# Mutating a nanobody against the ribonuclease VapC

An arginine in a loop of VapC, a ribonuclease from a Chloroflexota bacterium, is the landmark of this binding site. The starting nanobody gathers its CDR2 loop around it, while CDR3 lies across neighbouring helices that mix leucines with charged residues.

Target sequence: MPVFLDTNIILRHLLRDDEEKAYRCKDFLSQLEQAKIKARTSDIVIHEVVFVLERTYRQPKAEIRDLLLPIILFPGLILPGKRQYARAFDLYVGKNISFADASNAALMERLNITEVVSYDLHFDRIEGLKRIEP

Starting nanobody: QVQLQESGGGLVQAGGSLRLSCAASGNLANINYMGWYRQAPGKERELVAGINRDGDTNYADSVKGRFTISRDNAKNTVYLQMNSLKPEDTAVYYCAVLRREYGVFPYLRTYWGQGTQVTVSS

Predicted structure:
């Protein structure tokens, strides 16, 4: 039974605000990268990491992608549909839209959904999508 | 290596003001965020305020409206103006910078100052 990887393990490694804990978190993540262990995580954890890096630490979207996408793709990290995050980050960085909108757009592409009901004008920036107001 | 020199701490009465300064030196490449943390006795260190290269700021809810962070890029110095101080603001205040580090696991390394004591008497 795999363990669950929580947000703070990723953030402790990425931010290294506590050197001792950061070292332990890096060691754990390294085992996931090497597939020595398995851990499950959730889309909520991924989005929380992005939120903290973007809003609290005001990091550029491309830096967030470069910091987080490699971790998402570790062979030992179990997250259904995780490969779509490469596309979500492409949209997040390239279209300068929220990570939530980028993630939903990547999902719509995977599901062949081309119309979105939304008041959010940011969807108009995404080619192939038609925004419909209710 | 990044070296951080804090100044401006001290003892102040409740309702008073202090201004903290932090000068950064050394290898300043790839520093995209500077900020202030504080640690009261028996508590974990917490982020108080931060500022990025573009001037975007973030504040802890407990200090919004009372504290202002600013940055002088020419001097590589960050300031924390603390107004309307409360006894609950008593803590050691640490300057921090986040520098992008590259390698097998890219990350943002936090470099810390030595800390400066702020004591707010009632």
């Amino acid at each position: 039974m795999p363990v669950f990887l929580d947000t703070n393990i990723i953030l402790r490694h990425l931010l290294r605000d506590d050197e001792e804990k950061a070292y332990r978190c890096k060691d754990f993540l390294s085992q996931l990268e090497q597939a020595k262990i398995k851990a499950r995580t959730s889309d909520i954890v991924i989005h929380e990491v992005v939120f903290v890096l973007e809003r609290t630490y005001r990091q550029p979207k491309a830096e967030i992608r470069d910091l987080l996408l490699p971790i998402i793709l570790f062979p030992g990290l179990i997250l259904p549909g995780k490969r779509q995050y490469a596309r979500a980050f492409d949209l997040y960085v390239g279209k300068n839209i929220s990570f939530a909108d980028a993630s939903n757009a990547a999902l719509m592409e995977r599901l062949n959904i081309t119309e979105v009901v939304s008041y959010d004008l940011h969807f108009d920036r995404i080619e192939g999508l038609k925004r419909i107001e209710p | 290596q990044v070296q951080l020199q804090e100044s401006g701490g001290g003892l102040v009465q409740a309702g008073g003001s202090l201004r903290l300064s932090c000068a950064a030196s050394g290898n300043l490449a790839n520093i995209n965020y500077m900020g202030w943390y504080r640690q009261a006795p028996g508590k974990e260190r917490e982020l108080v305020a931060g500022i990025n290269r573009d001037g975007d700021t973030n504040y802890a809810d407990s200090v919004k409206g009372r504290f202002t962070i600013s940055r002088d890029n020419a001097k590589n110095t960050v300031y924390l103006q603390m107004n309307s101080l409360k006894p609950e603001d008593t803590a050691v205040y640490y300057c921090a910078v986040l520098r992008r580090e590259y390698g097998v696991f890219p990350y943002l390394r936090t470099y810390w100052g030595q800390g400066t004591q702020v004591t707010v008497s009632s």

All structures and outcomes here are computed, with effects on binding inferred from predicted complexes rather than measured. Numbering runs sequentially along each chain, without an antibody scheme. Each round mutates the template, meaning the best design so far.

Round 1. F105G+Y107R replaces two aromatics in CDR3. Phe105 rests against the target's His13, Lys26, Leu29, Ser30, Glu33 and Phe74, and Tyr107 against its His13, Leu14 and Arg16. The modelled interface deteriorates sharply, and the nanobody can no longer be placed reliably. Lost aromatic packing is a likely cause, though the two mutations cannot be judged separately.

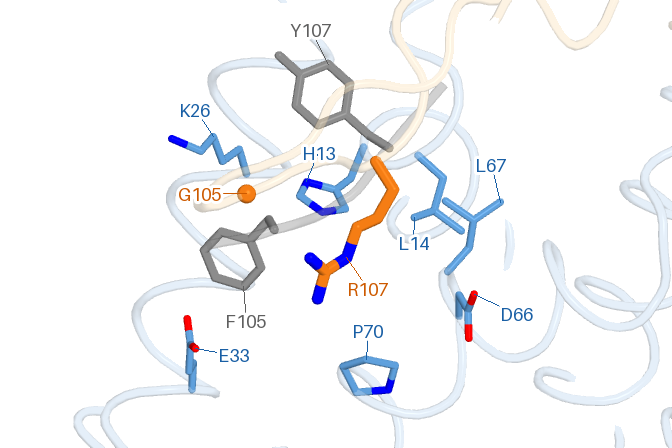
F105G+Y107R, with old side chains in gray, new in orange, and target residues including His13, Leu14, Lys26 and Glu33 in blue. Each close-up shows one of several predicted models, with close polar atoms joined by dashes; some don't hold up in repeat predictions, and the text doesn't count them.

Round 2. N58H+R100T changes the binder's Asn58, which touches target Thr56, and Arg100, which forms a salt bridge with target Glu63 and leans on target Leu67. The modelled interface deteriorates. His58 now meets target Arg58, and Thr100 hydrogen-bonds to Glu63. The binder's Arg53 takes over the salt bridge, but its Tyr33 and Asn52 lose contacts, so the rearrangement may cost more than it recovers.

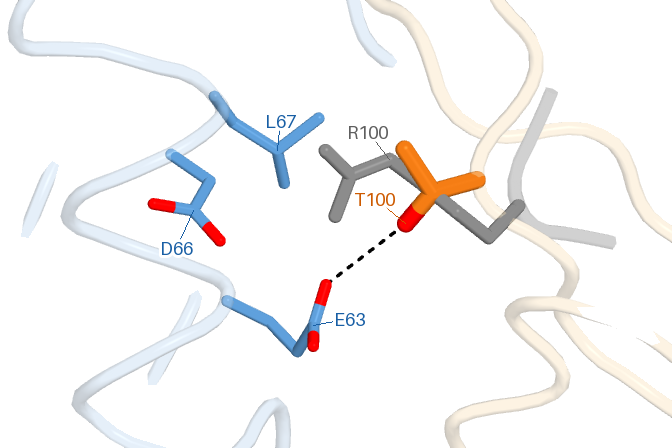
R100T beside the target's Glu63, Asp66 and Leu67.

Round 3. Y33F removes a hydroxyl in CDR1, where Tyr33 hydrogen-bonds to the backbone of target Thr56 and lies against target Tyr57 and Arg58. The modelled interface improves, and Y33F enters the template. Phe33 keeps only the Tyr57 contact. Perhaps the ring is what matters here, and the hydroxyl's bond does not repay the cost of shedding water.

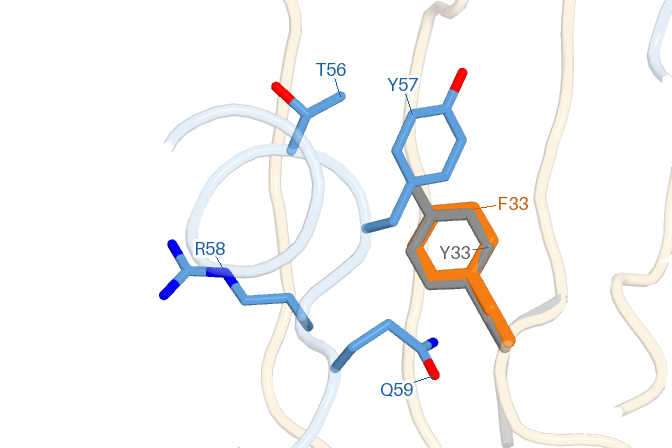
Y33F with the target's Thr56, Tyr57, Arg58 and Gln59.

Round 4. N52K alters CDR2, where Asn52 touches target Arg58 and hydrogen-bonds to its backbone. A large deterioration of the modelled interface follows, with no dependable placement of the binder. Lysine is probably too long to reproduce the small amide's bond, and it brings a positive charge up to an arginine.

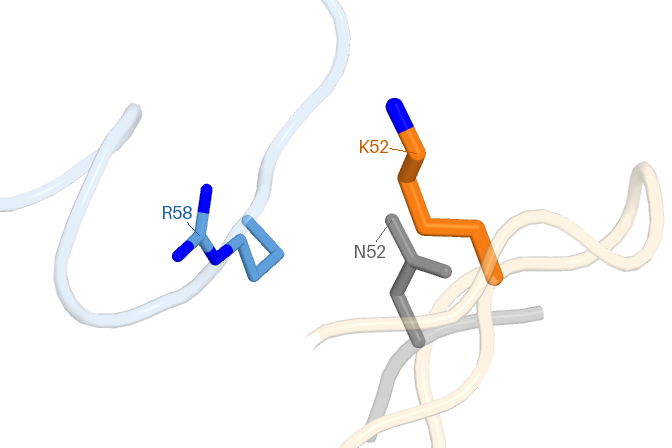
N52K next to the target's Arg58.

Round 5. V104R+P106S changes both neighbours of Phe105 in CDR3. Val104 has no consistent partner, while Pro106 sits against target Leu67. The pair improves the modelled interface and is carried forward. Arg104 finds no stable contact in this model, and Ser106 only grazes the target's His13, Leu14 and Leu67. These contacts do not explain the gain or show which mutation supplies it.

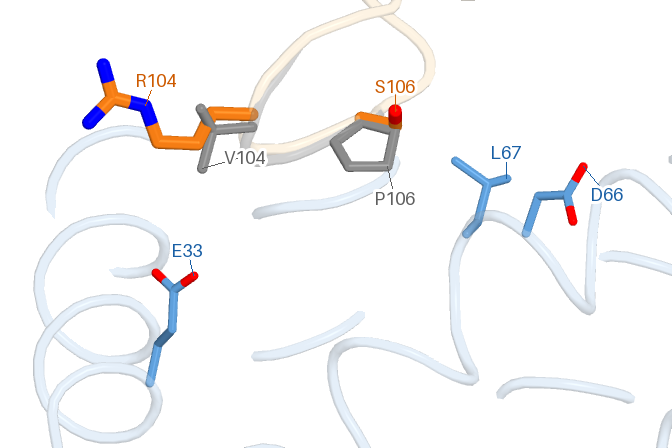
V104R+P106S near the target's Glu33, Asp66 and Leu67.

Round 6. R109Q replaces a CDR3 arginine that just brushes the target's Leu15, Arg16 and Glu19. The modelled interface improves, so the template takes on Gln109. The glutamine hydrogen-bonds to both Arg16 and Glu19 and also lies along Arg16. A neutral amide can donate and accept hydrogen bonds, which plausibly suits this oppositely charged pair while removing repulsion between the arginines.

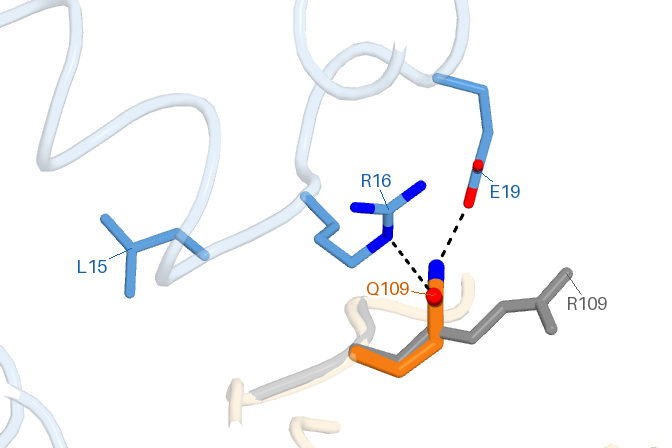
R109Q with the target's Leu15, Arg16 and Glu19.

Round 7. F105W enlarges the CDR3 ring that sits among the target's His13, Lys26, Leu29, Ser30, Glu33 and Phe74. The modelled interface is essentially unchanged, and the template keeps phenylalanine. Tryptophan touches the same residues, suggesting that this patch has room for a larger aromatic but offers it nothing extra.

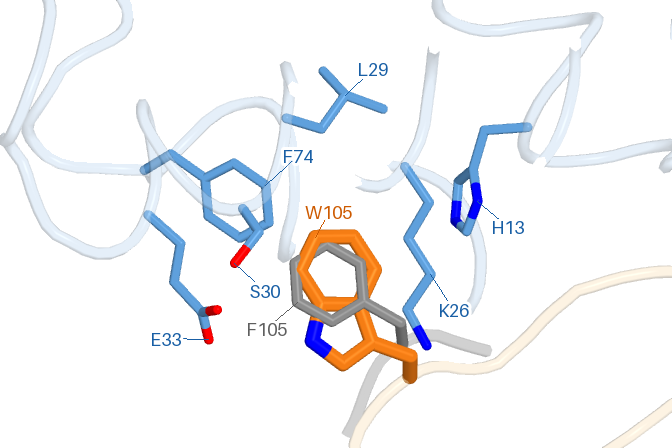
F105W among the target's His13, Lys26, Leu29, Ser30, Glu33 and Phe74.

Round 8. T57L+T110E exchanges two binder threonines. In CDR2, Thr57 hydrogen-bonds through its backbone to target Arg58. In CDR3, Thr110 bonds to the backbone of target Leu15 through both backbone and side chain, and touches target Asp17. The modelled interface deteriorates severely, leaving no trustworthy pose. Glutamate would lose the hydroxyl bond and might be repelled by Asp17, although the leucine could also contribute.

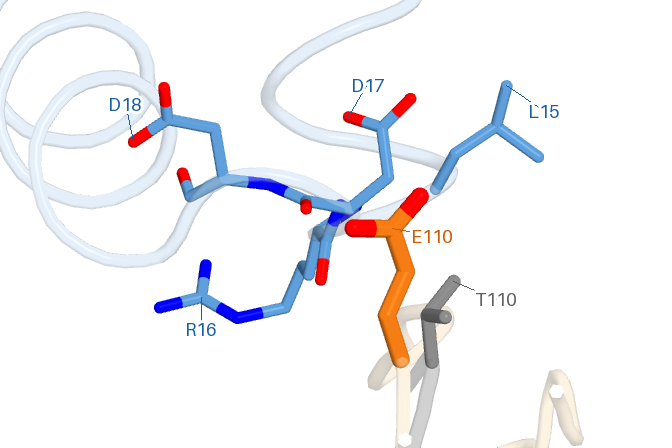
T110E, overlaid on the template's pose, with the target's Leu15, Arg16, Asp17 and Asp18.

Round 9. R100Y+T110Y puts tyrosines in place of the binder's Arg100, salt-bridged to target Glu63, and Thr110, bonded to target Leu15. Here the modelled interface deteriorates markedly. Tyr100 lies against the target's Glu63 and Leu67, and Tyr110 against its Leu15, Arg16 and Asp17, but the polar bonds at both positions vanish. The binder's Gln109 also lets go of Arg16. Added bulk seems a poor substitute for specific bonds, though neither mutation is isolated.

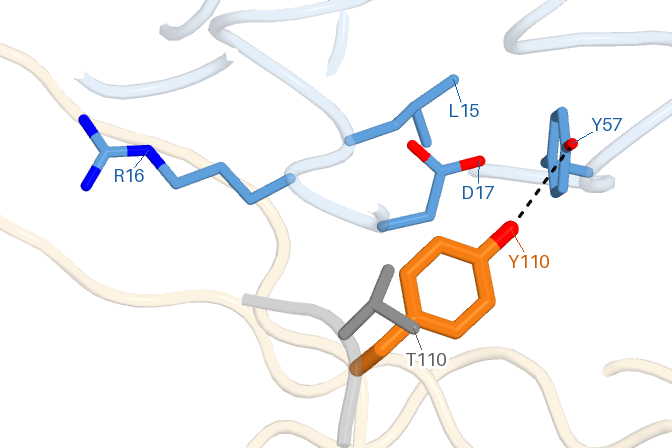
T110Y beside the target's Leu15, Arg16, Asp17 and Tyr57.

Round 10. D56H changes a CDR2 aspartate that rests against target Arg58. The modelled interface holds about level, and Asp56 stays. Histidine makes the same contact, so a negative charge appears unnecessary at this position.

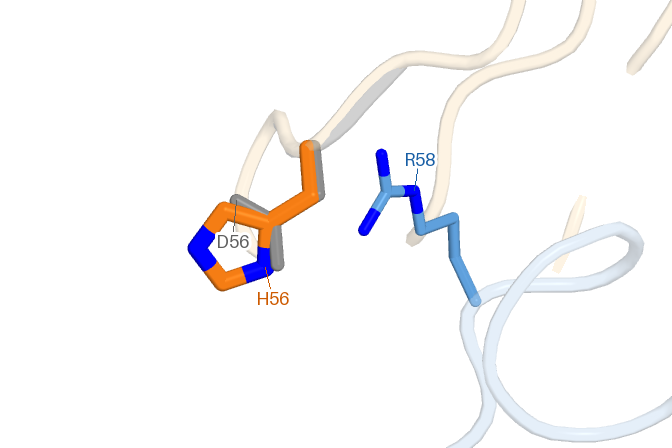
D56H next to the target's Arg58.

Round 11. N52D makes an acid of the binder's Asn52, the amide bonded to the backbone of target Arg58. The modelled interface deteriorates. Binder residues Asp52 and Asp56 both form salt bridges with Arg58, but the bond to its backbone disappears, as does the one from the binder's Thr57. Aspartate's side chain cannot donate a hydrogen bond, and charge pairing apparently fails to make up for that.

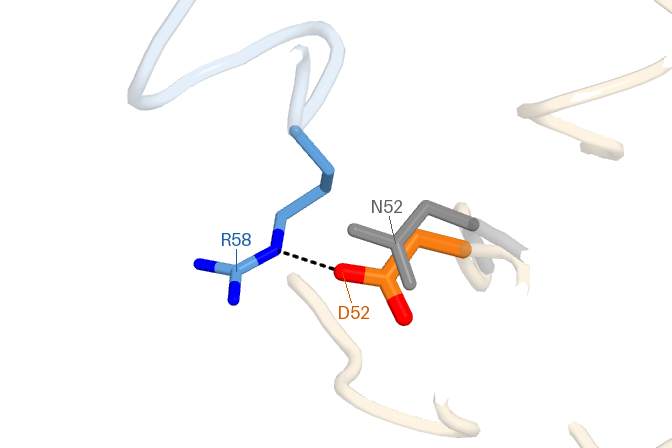
N52D with the target's Arg58.

Round 12. L108G strips the side chain from Leu108 in CDR3, which nestles against target Gln59 and Leu67 and shares a backbone hydrogen bond with target Leu14. The result is a deterioration of the modelled interface. Glycine keeps the bond but loses the packing, and the binder's Leu98 shifts from target Tyr57 to target Leu15. Leucine probably both fills space and steadies the loop.

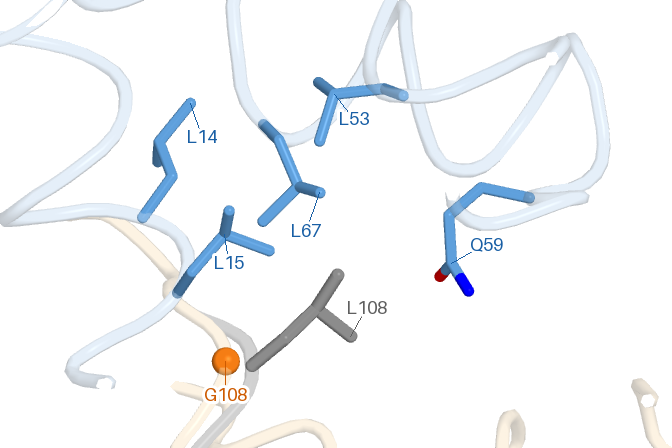
L108G among the target's Leu14, Leu15, Leu53, Gln59 and Leu67.

Round 13. F33I swaps the CDR1 ring lying against target Tyr57 for a branched aliphatic side chain. The modelled interface deteriorates steeply. Ile33 still touches Tyr57, and the binder's Asn32 gains a hydrogen bond to target Gln59, so the contacts alone do not account for the drop. A flat ring may fit against the tyrosine in a way isoleucine cannot.

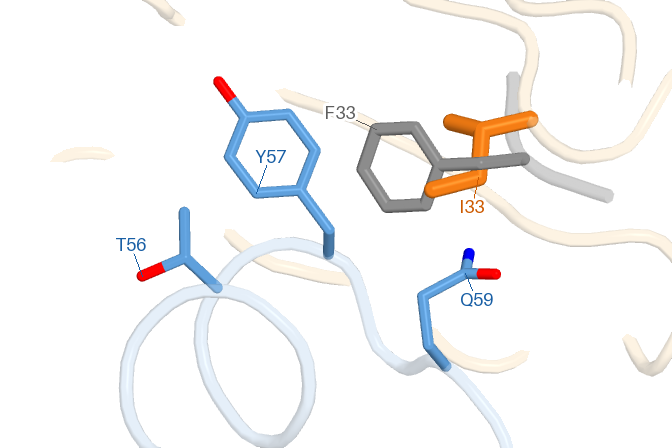
F33I beside the target's Thr56, Tyr57 and Gln59.

Round 14. T57D adds a charge at the binder's Thr57, whose backbone bonds to target Arg58. Little changes in the modelled interface, and the template retains threonine. Asp57 preserves the bond, as expected of a main-chain contact. This tolerance hints that T110E is the more damaging mutation in round 8, though leucine is not tested alone.

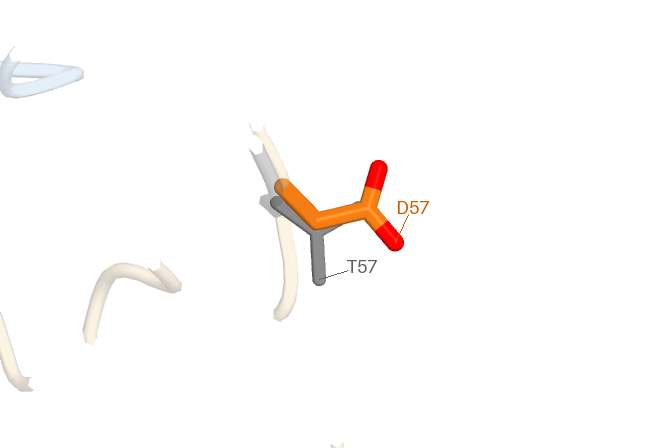
T57D, with no target residue near enough to be drawn.

Round 15. Y107D replaces the CDR3 tyrosine that covers the target's His13, Leu14 and Arg16. The modelled interface deteriorates greatly. Asp107 still reaches those residues and even adds a salt bridge with Arg16. The likely problem is the quality of contact: a small carboxylate covers less surface than a ring and is costly to bury beside a leucine.

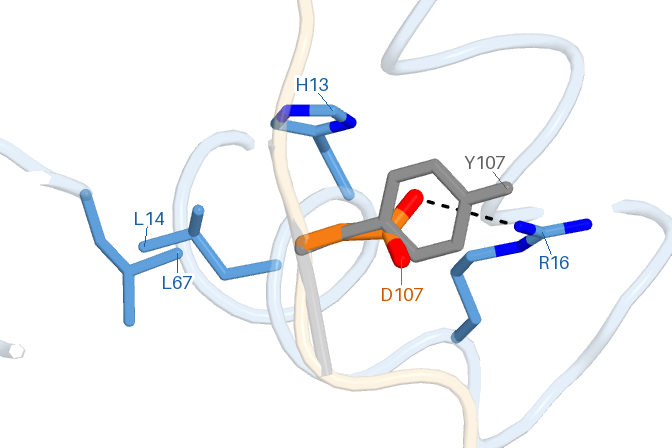
Y107D with the target's His13, Leu14, Arg16 and Leu67.

Round 16. R104K changes Arg104 in CDR3, which in the current template forms a salt bridge with target Glu33. The modelled interface stays much the same, and arginine is retained. Lysine makes the same bridge, suggesting that either positive side chain serves.

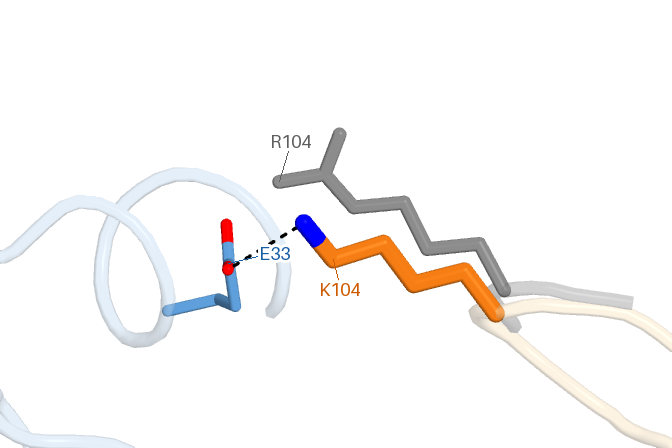
R104K next to the target's Glu33.

The best design is the template from round 6, carrying Y33F+V104R+P106S+R109Q. Its modelled interface is greatly improved over the start and is predicted with confidence.

Final nanobody: QVQLQESGGGLVQAGGSLRLSCAASGNLANINFMGWYRQAPGKERELVAGINRDGDTNYADSVKGRFTISRDNAKNTVYLQMNSLKPEDTAVYYCAVLRREYGRFSYLQTYWGQGTQVTVSS

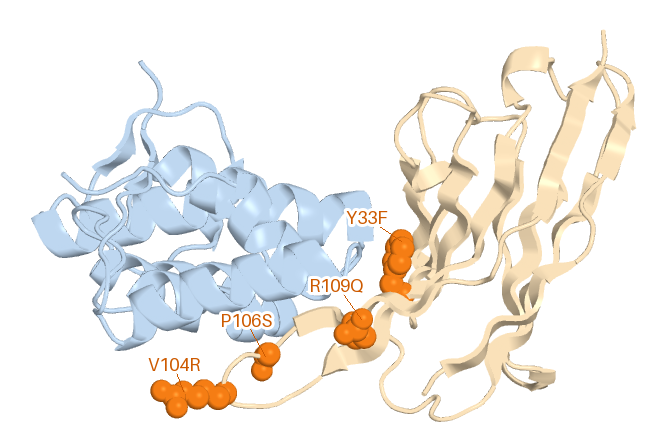
The whole final complex, with the target in pale blue, the binder in pale orange and the side chains that differ from the start as orange spheres.

Against this target, the predictions favor a CDR3 that combines broad packing with well-placed polar groups. That means phenylalanine or tryptophan at 105, tyrosine at 107 and leucine at 108, followed by a glutamine at 109 to engage the target's Arg16 and Glu19. Arg100, facing target Glu63, and Thr110, on the backbone of target Leu15, look worth keeping, although each is changed only in paired mutations. Arginine or lysine at 104 can meet target Glu33, but the predicted gain belongs to Arg104 and Ser106 together.

Around the target's Tyr57 and Arg58, the models prefer phenylalanine at binder position 33 and a neutral asparagine at 52, while binder positions 56 and 57 accept histidine and aspartate respectively. They disfavor either charge at 52, loss of the ring at 33 or 107, and glycine at 108. A new salt bridge deserves caution when it comes at the price of an aromatic ring or a hydrogen bond to the target's backbone, because both trades weaken the modelled interface here.